Side-chain edits to a minibinder against a Desulfovibrio phage tail assembly chaperone-like domain

The site poses a problem of mixed chemistry: hydrophobic side chains on helices and loops lie among charged groups and exposed backbone, so a binder must bury the former while satisfying the latter. The target is a phage tail assembly chaperone-like domain-containing protein from Desulfovibrio, and the binder has 94 residues. All structures and outcomes here are computed, not measured.

Target sequence: MAARASRLRAARDALLAATDKFMLADYPISSAELVEVKSYRQMLRDLPAQEGAPFDGGGDDTPWPAIPQL

Starting design: NKLIAQLEKLLEMIEENLDKAEKTDSPKKQERYLDIAEFYMILFENKFSKAKKKGVASAEEVDKFTSEHPTLEQRYSDLRRKHDAKASSSSDNQ

Backbone model:
């Protein structure tokens, strides 16, 4: 439980970090793309609080959000 | 299969963004396209690792992805290096 929860949060944090640049105020991204990134990031943040978490700890049984179209 | 289709789509999106990064003369747009390509490369690596563990990819599909992915990684690295060199040259005009 604790190890899986830690792995889930670590995997989720890596994906959040990969999108951080897109959230900068001056980043040249369209408003439609920004909405997609925000939705993706929110679903990532919600994963550890979902029923069934921590799933398999960030593996293939983890219900990762859909790939955002940028 | 869905996972294989997702992996193929990710490679396509990586290549598309590398193509755009190569074509643009705007440093800000070039950085964006490289950033998007890198993001999709991270997603590809995660999903490919899972596909291999689950055995849902055939040996032929594994070989295909294993040969194609490093080519795109090398292309990204080369373009990022050229991008950073241009940024450094601009800074030298202080």
């Amino acid at each position: 439980m604790a190890a899986r929860a830690s792995r889930l949060r670590a995997a989720r944090d890596a994906l959040l970090a990969a999108t951080d640049k897109f959230m900068l105020a001056d980043y040249p991204i369209s408003s439609a793309e920004l909405v997609e990134v925000k939705s993706y990031r929110q679903m990532l943040r919600d994963l550890p609080a979902q029923e069934g978490a921590p799933f398999d700890g960030g593996g293939d049984d983890t219900p990762w959000p859909a790939i955002p179209q940028l | 299969n869905k996972l294989i289709a997702q992996l193929e789509k990710l490679l396509e999106m990586i290549e598309e963004n590398l193509d755009k990064a190569e074509k643009t003369d705007s440093p800000k747009k070039q950085e964006r396209y490289l950033d998007i390509a890198e993001f999709y490369m991270i997603l590809f690596e995660n999903k490919f690792s899972k596909a291999k563990k689950k055995g849902v990819a055939s040996a032929e599909e594994v070989d295909k992805f294993t040969s194609e992915h490093p080519t795109l990684e090398q292309r990204y690295s080369d373009l990022r290096r050229k991008h950073d060199a241009k940024a450094s040259s601009s800074s030298d005009n202080q």

Round 1 changes binder isoleucine 36 to leucine and phenylalanine 39 to glutamine. With these edits installed, the binder is predicted to be far inferior. No reliable pose emerges. Originally, both residues touch target Phe22 and Leu70, and Phe39 also reaches target Ala18, Thr19, Tyr40 and Pro68. A polar amide probably suits this hydrophobic patch poorly, though neither edit is tested alone.

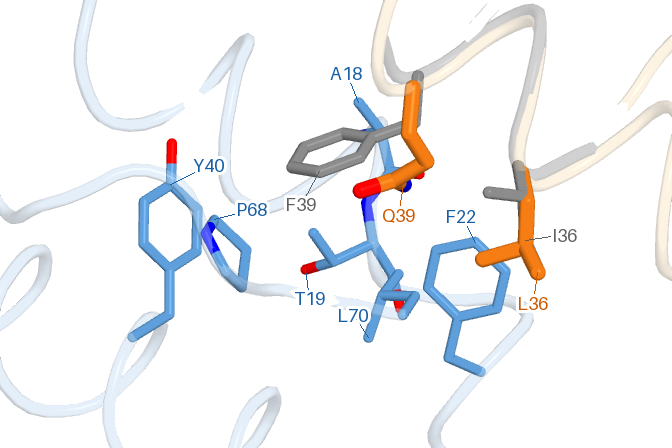
Binder phenylalanine 39 to glutamine and isoleucine 36 to leucine, overlaid on the earlier pose near target Phe22 and Leu70, with old side chains gray, new ones orange and target residues blue. Only one of the repeated predictions is pictured each time, with dashes for its possible hydrogen bonds; the discussion ignores those that don't recur across predictions.

If round 2 introduces binder lysine 2 to arginine, leucine 3 to glutamine and lysine 28 to arginine, we expect steady binding. Arg28 replaces a glancing contact with target Pro28 by a hydrogen bond to the target Asp26 backbone. Binder position 2 stays unengaged and Gln3 only brushes target Asp60. The starting design is retained.

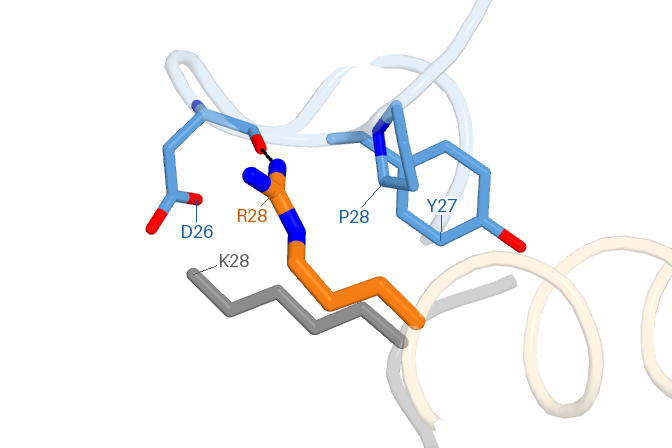
Binder lysine 28 to arginine beside target Asp26, Tyr27 and Pro28.

In round 3, introducing binder glutamate 31 to arginine, tyrosine 40 to arginine and lysine 54 to arginine sharply lowers predicted binding. The complex has no dependable pose. Glu31 had paired with target Lys21, which arginine should repel, while binder Tyr40 had rested on target Ile67 and hydrogen-bonded to the backbone of Pro68 and Leu70. Either change could matter; binder Lys54 had been marginal.

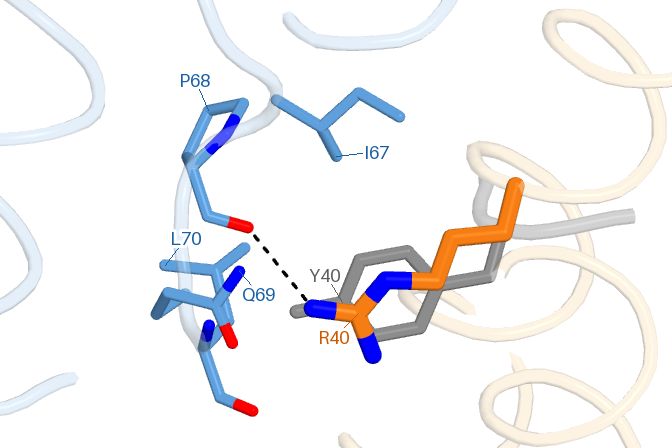
Binder tyrosine 40 to arginine beside target Ile67 through Leu70.

Were the binder to take on leucine 3 to glutamine, arginine 32 to lysine and lysine 50 to phenylalanine, as in round 4, predicted binding would improve. Lys32 preserves arginine's contacts with target Tyr27 and Pro28 and adds a salt bridge to Glu33. Gln3 now meets target Asp60, and Phe50 lies on target Gly58 and Gly59 instead of Gly59 and Asp60. Glycines leave backbone accessible to a flat ring, but no edit earns sole credit. This becomes the working design.

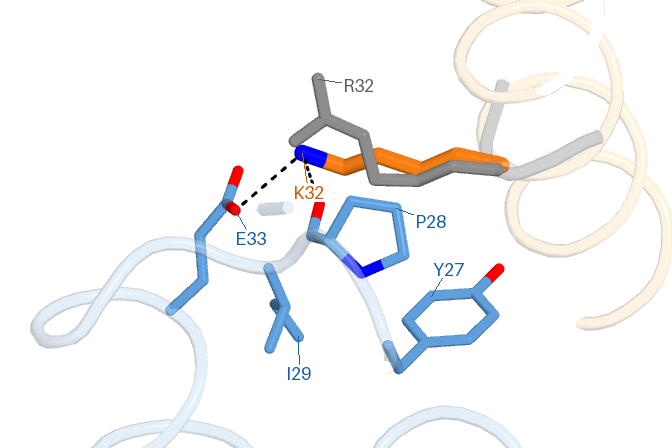
Binder arginine 32 to lysine beside target Tyr27, Pro28 and Glu33.

With round 5's glutamate 31 to glutamine, lysine 47 to alanine and arginine 80 to valine installed, the binder is modelled as inferior. Its salt bridges from Glu31 to target Lys21 and from Lys47 to target Asp60 disappear. Removing binder Arg80's like charge near target Lys21 apparently does not compensate.

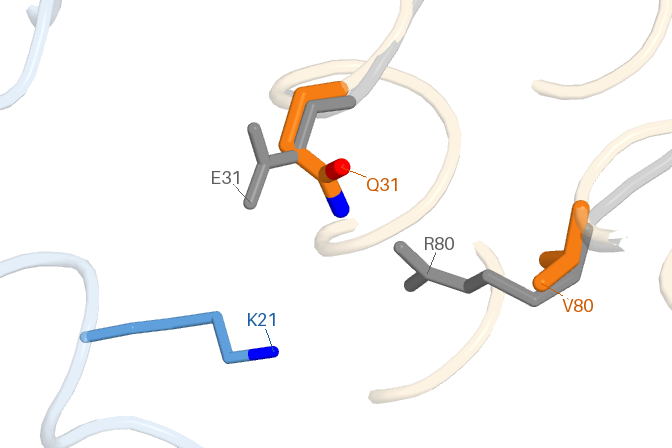
Binder glutamate 31 to glutamine and arginine 80 to valine near target Lys21.

If round 6 introduces binder leucine 10 to alanine, glutamate 31 to aspartate and lysine 32 to asparagine, we expect much looser binding. Ala10 loses touch with target Ile67, and the shorter Asp31 no longer pairs with target Lys21. Asn32 hydrogen-bonds to target Tyr27 and the Pro28 backbone but forfeits the bridge to Glu33. These losses may add up.

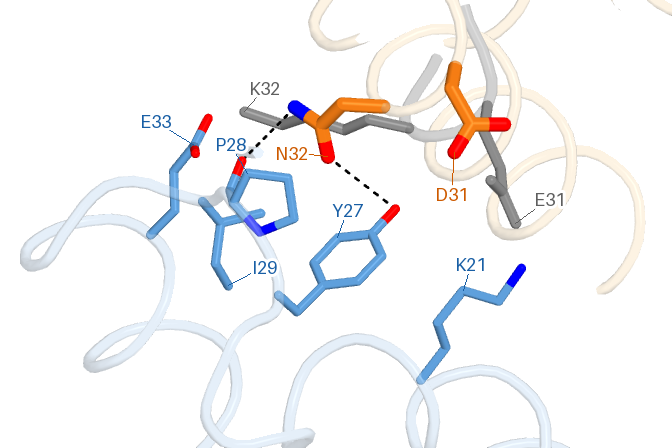
Binder lysine 32 to asparagine and glutamate 31 to aspartate near target Lys21, Tyr27 and Glu33.

In round 7, introducing binder aspartate 35 to methionine and tyrosine 40 to histidine lowers predicted binding. The pose shifts. Asp35 had formed a salt bridge with target Lys21 and a hydrogen bond with Tyr27; nonpolar Met35 instead settles against target Phe22, Ile67, Pro68 and Leu70. His40 makes no lasting contact. The lost polar anchors may have held the helix in register.

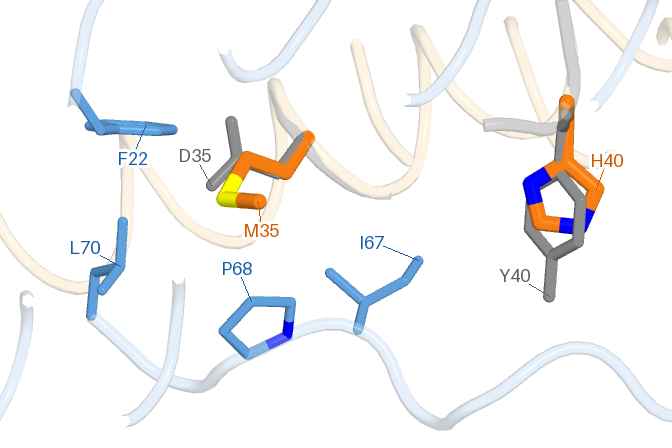
Binder aspartate 35 to methionine and tyrosine 40 to histidine near target Phe22 and Ile67, with the old binder overlaid on the new pose.

Were the binder to take on round 8's isoleucine 42 to lysine and phenylalanine 50 to leucine, predicted binding would be essentially unchanged. Position 42 still only grazes target Ala18. Leu50 keeps target Gly59 but lets go of Gly58, suggesting that a ring is optional here. The working design stands.

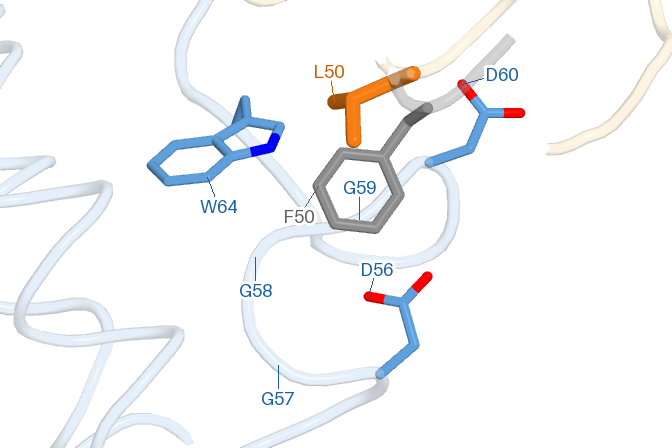
Binder phenylalanine 50 to leucine beside the target loop from Asp56 to Asp60.

With round 9's phenylalanine 39 to tryptophan, lysine 47 to tyrosine and phenylalanine 50 to glutamine installed, the binder is computed to be far inferior. Trp39 extends its contacts to target Ala18, Phe22 and Leu70, and Gln50 stays on the target glycines. Tyr47 trades the bridge to target Asp60 for packing on Trp64 and Ile67, and binder Lys32 loses its backbone hydrogen bond. The contacts do not readily explain so large a drop.

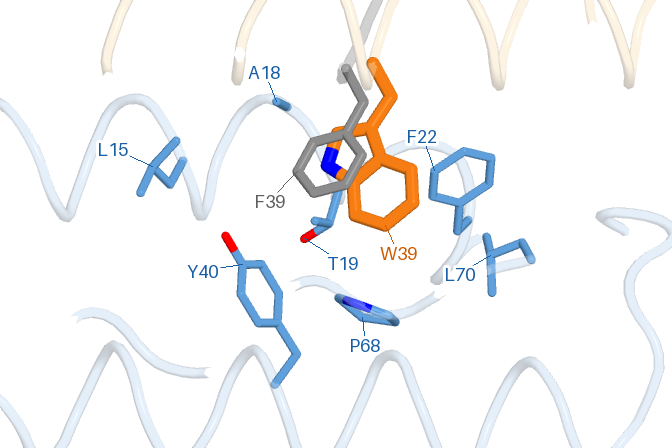
Binder phenylalanine 39 to tryptophan among target Ala18, Thr19, Phe22 and Leu70.

If round 10 introduces binder leucine 10 to isoleucine, phenylalanine 39 to asparagine and tyrosine 40 to tryptophan, we expect much looser binding. Ile10 leaves target Ile67. Asn39 hydrogen-bonds to target Tyr40 and touches Ile67 but abandons Thr19 and Pro68. Trp40 still covers target Ile67, yet the backbone hydrogen bonds vanish, plausibly because it lacks tyrosine's hydroxyl.

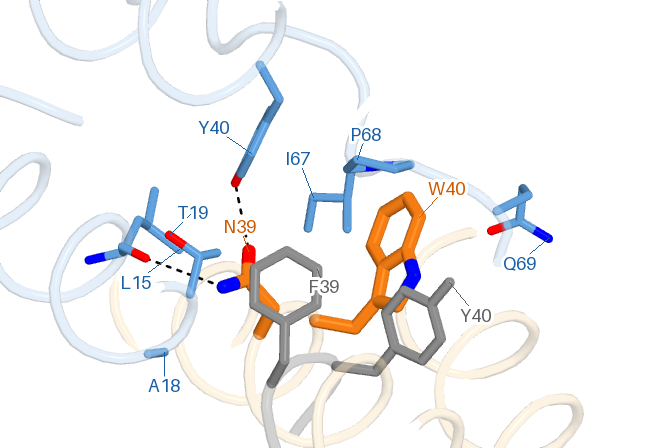
Binder phenylalanine 39 to asparagine and tyrosine 40 to tryptophan near target Thr19, Tyr40 and Ile67.

In round 11, introducing binder glutamine 3 to arginine and aspartate 78 to glutamate leaves predicted binding intact. Arg3 adds a salt bridge to its contact with target Asp60, while binder position 78 remains unengaged. The bridge may be redundant, since binder Lys47 already pairs with that aspartate. Neither edit is kept.

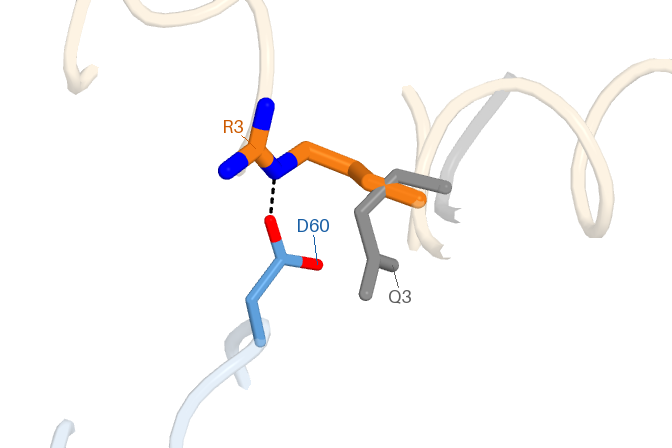
Binder glutamine 3 to arginine beside target Asp60.

Were the binder to take on round 12's glutamate 31 to glutamine, leucine 43 to alanine and phenylalanine 50 to tryptophan, predicted binding would hardly change. Gln31 again gives up target Lys21, so that bridge appears dispensable in this combination. Ala43 largely withdraws from target Leu15 and Ile67, while binder Phe39 picks up Ile67. Trp50 exchanges target Gly58 for Asp56. The working design is unchanged.

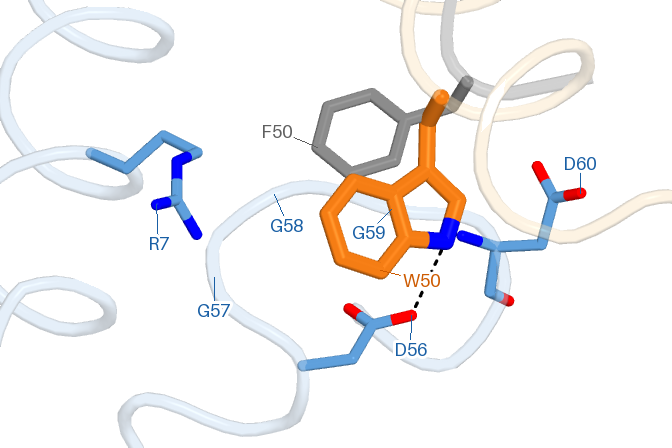
Binder phenylalanine 50 to tryptophan near target Arg7, Asp56 and Gly59.

With round 13's leucine 10 to isoleucine and phenylalanine 50 to threonine installed, the binder is predicted to be equivalent. Ile10 holds target Ile67 this time, so it is unlikely to explain round 10 alone. Thr50 moves from target Gly58 toward Asp60, and binder Lys54 gains bridges to target Asp56 and Asp61, perhaps offsetting the lost ring. These edits are not carried forward.

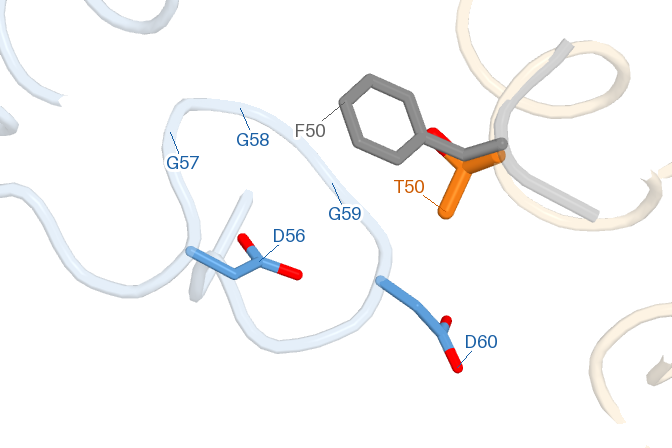
Binder phenylalanine 50 to threonine beside target Asp56 through Asp60.

If round 14 introduces binder aspartate 35 to threonine, isoleucine 36 to methionine and phenylalanine 50 to methionine, we expect much looser binding. No trustworthy pose results. Binder position 50 tolerates varied side chains, so suspicion falls on losing Asp35's bonds to target Lys21 and Tyr27, or Ile36's fit against target Phe22 and Leu70.

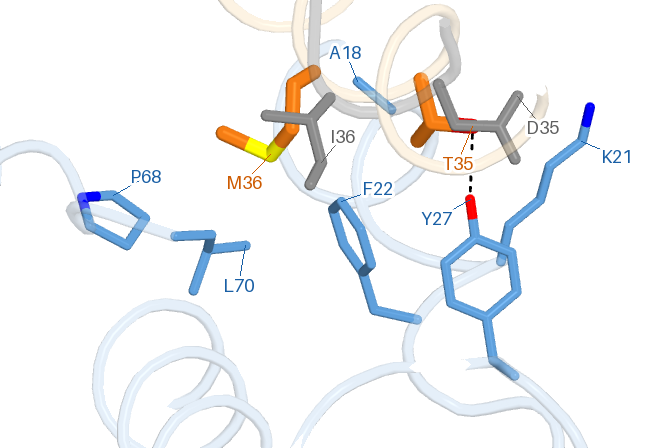
Binder aspartate 35 to threonine and isoleucine 36 to methionine near target Lys21, Phe22 and Tyr27.

In round 15, introducing binder isoleucine 36 to valine and leucine 43 to alanine raises predicted binding. Val36 retains target Phe22 and Leu70. Ala43 recedes from target Leu15 and Ile67, and binder Phe39 gains Leu15 and Phe22. Smaller neighbors may let the ring seat better, although binder Leu10 loses target Ile67 and binder Lys32 its bond to target Pro28. Both edits enter the working design.

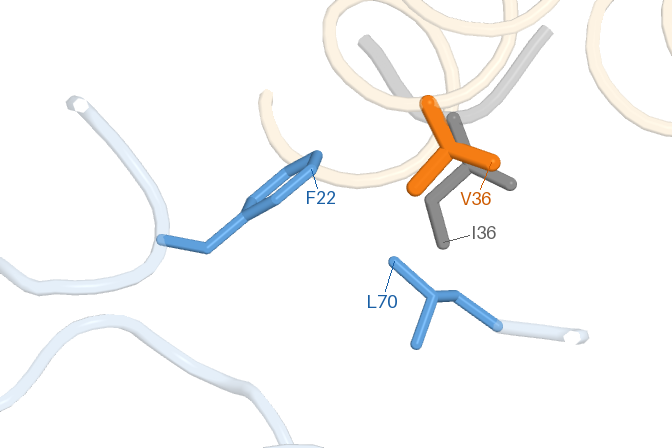
Binder isoleucine 36 to valine beside target Phe22 and Leu70.

Were the binder to take on round 16's asparagine 1 to serine, lysine 28 to arginine and isoleucine 42 to valine, predicted binding would improve. Position 1 stays away from the target, and Val42 keeps isoleucine's packing on target Ala14 and Ala18. Arg28 bonds to the target Asp26 backbone and now rests on Pro28. That bond brought no evident gain in round 2, so the cause remains uncertain. All three edits are kept.

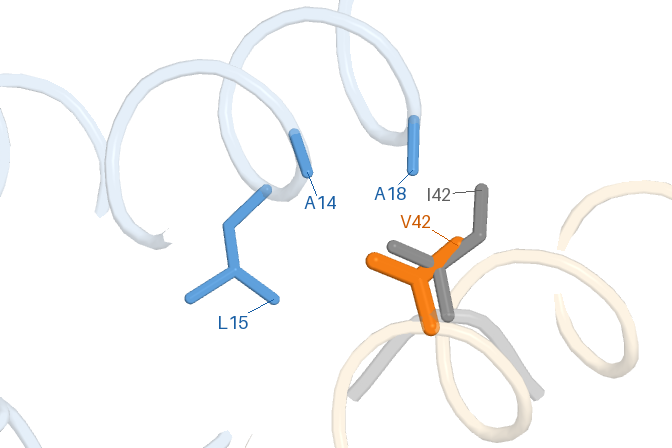
Binder isoleucine 42 to valine beside target Ala14, Leu15 and Ala18.

The round 16 design is the best overall, with a confidently modelled interface and predicted binding far better than at the start.

Final design: SKQIAQLEKLLEMIEENLDKAEKTDSPRKQEKYLDVAEFYMVAFENKFSFAKKKGVASAEEVDKFTSEHPTLEQRYSDLRRKHDAKASSSSDNQ

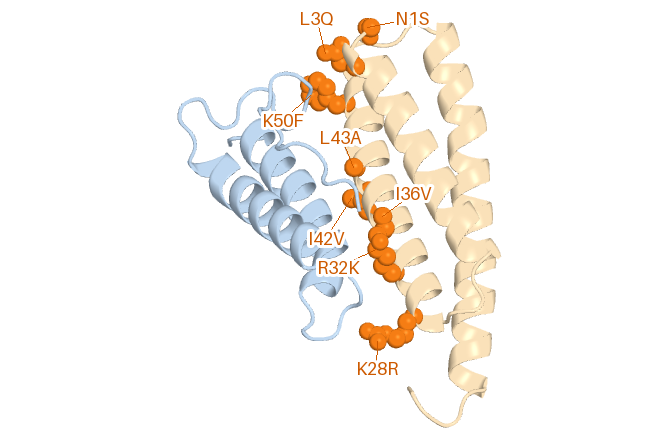
The final complex, with the target pale blue, the binder pale orange and side chains that differ from the start as orange spheres.

The predictions favor an interface carried by the binder's second helix. At its center, binder Phe39 fills the largely hydrophobic patch around target Leu15, Phe22 and Pro68, flanked by compact side chains at binder positions 36, 42 and 43. Binder Tyr40 offers a ring to target Ile67 and hydrogen bonds to the nearby backbone, while binder Asp35 ties target Lys21 to Tyr27. Around this core, the predictions favor lysines at binder positions 32 and 47, opposite target Glu33 and Asp60, and less firmly glutamate at 31 and arginine at 28. Binder positions 3 and 50 are permissive. They argue against replacing binder Asp35, Phe39 or Tyr40, or shedding several salt bridges together, with the caveat that every such change is made alongside others.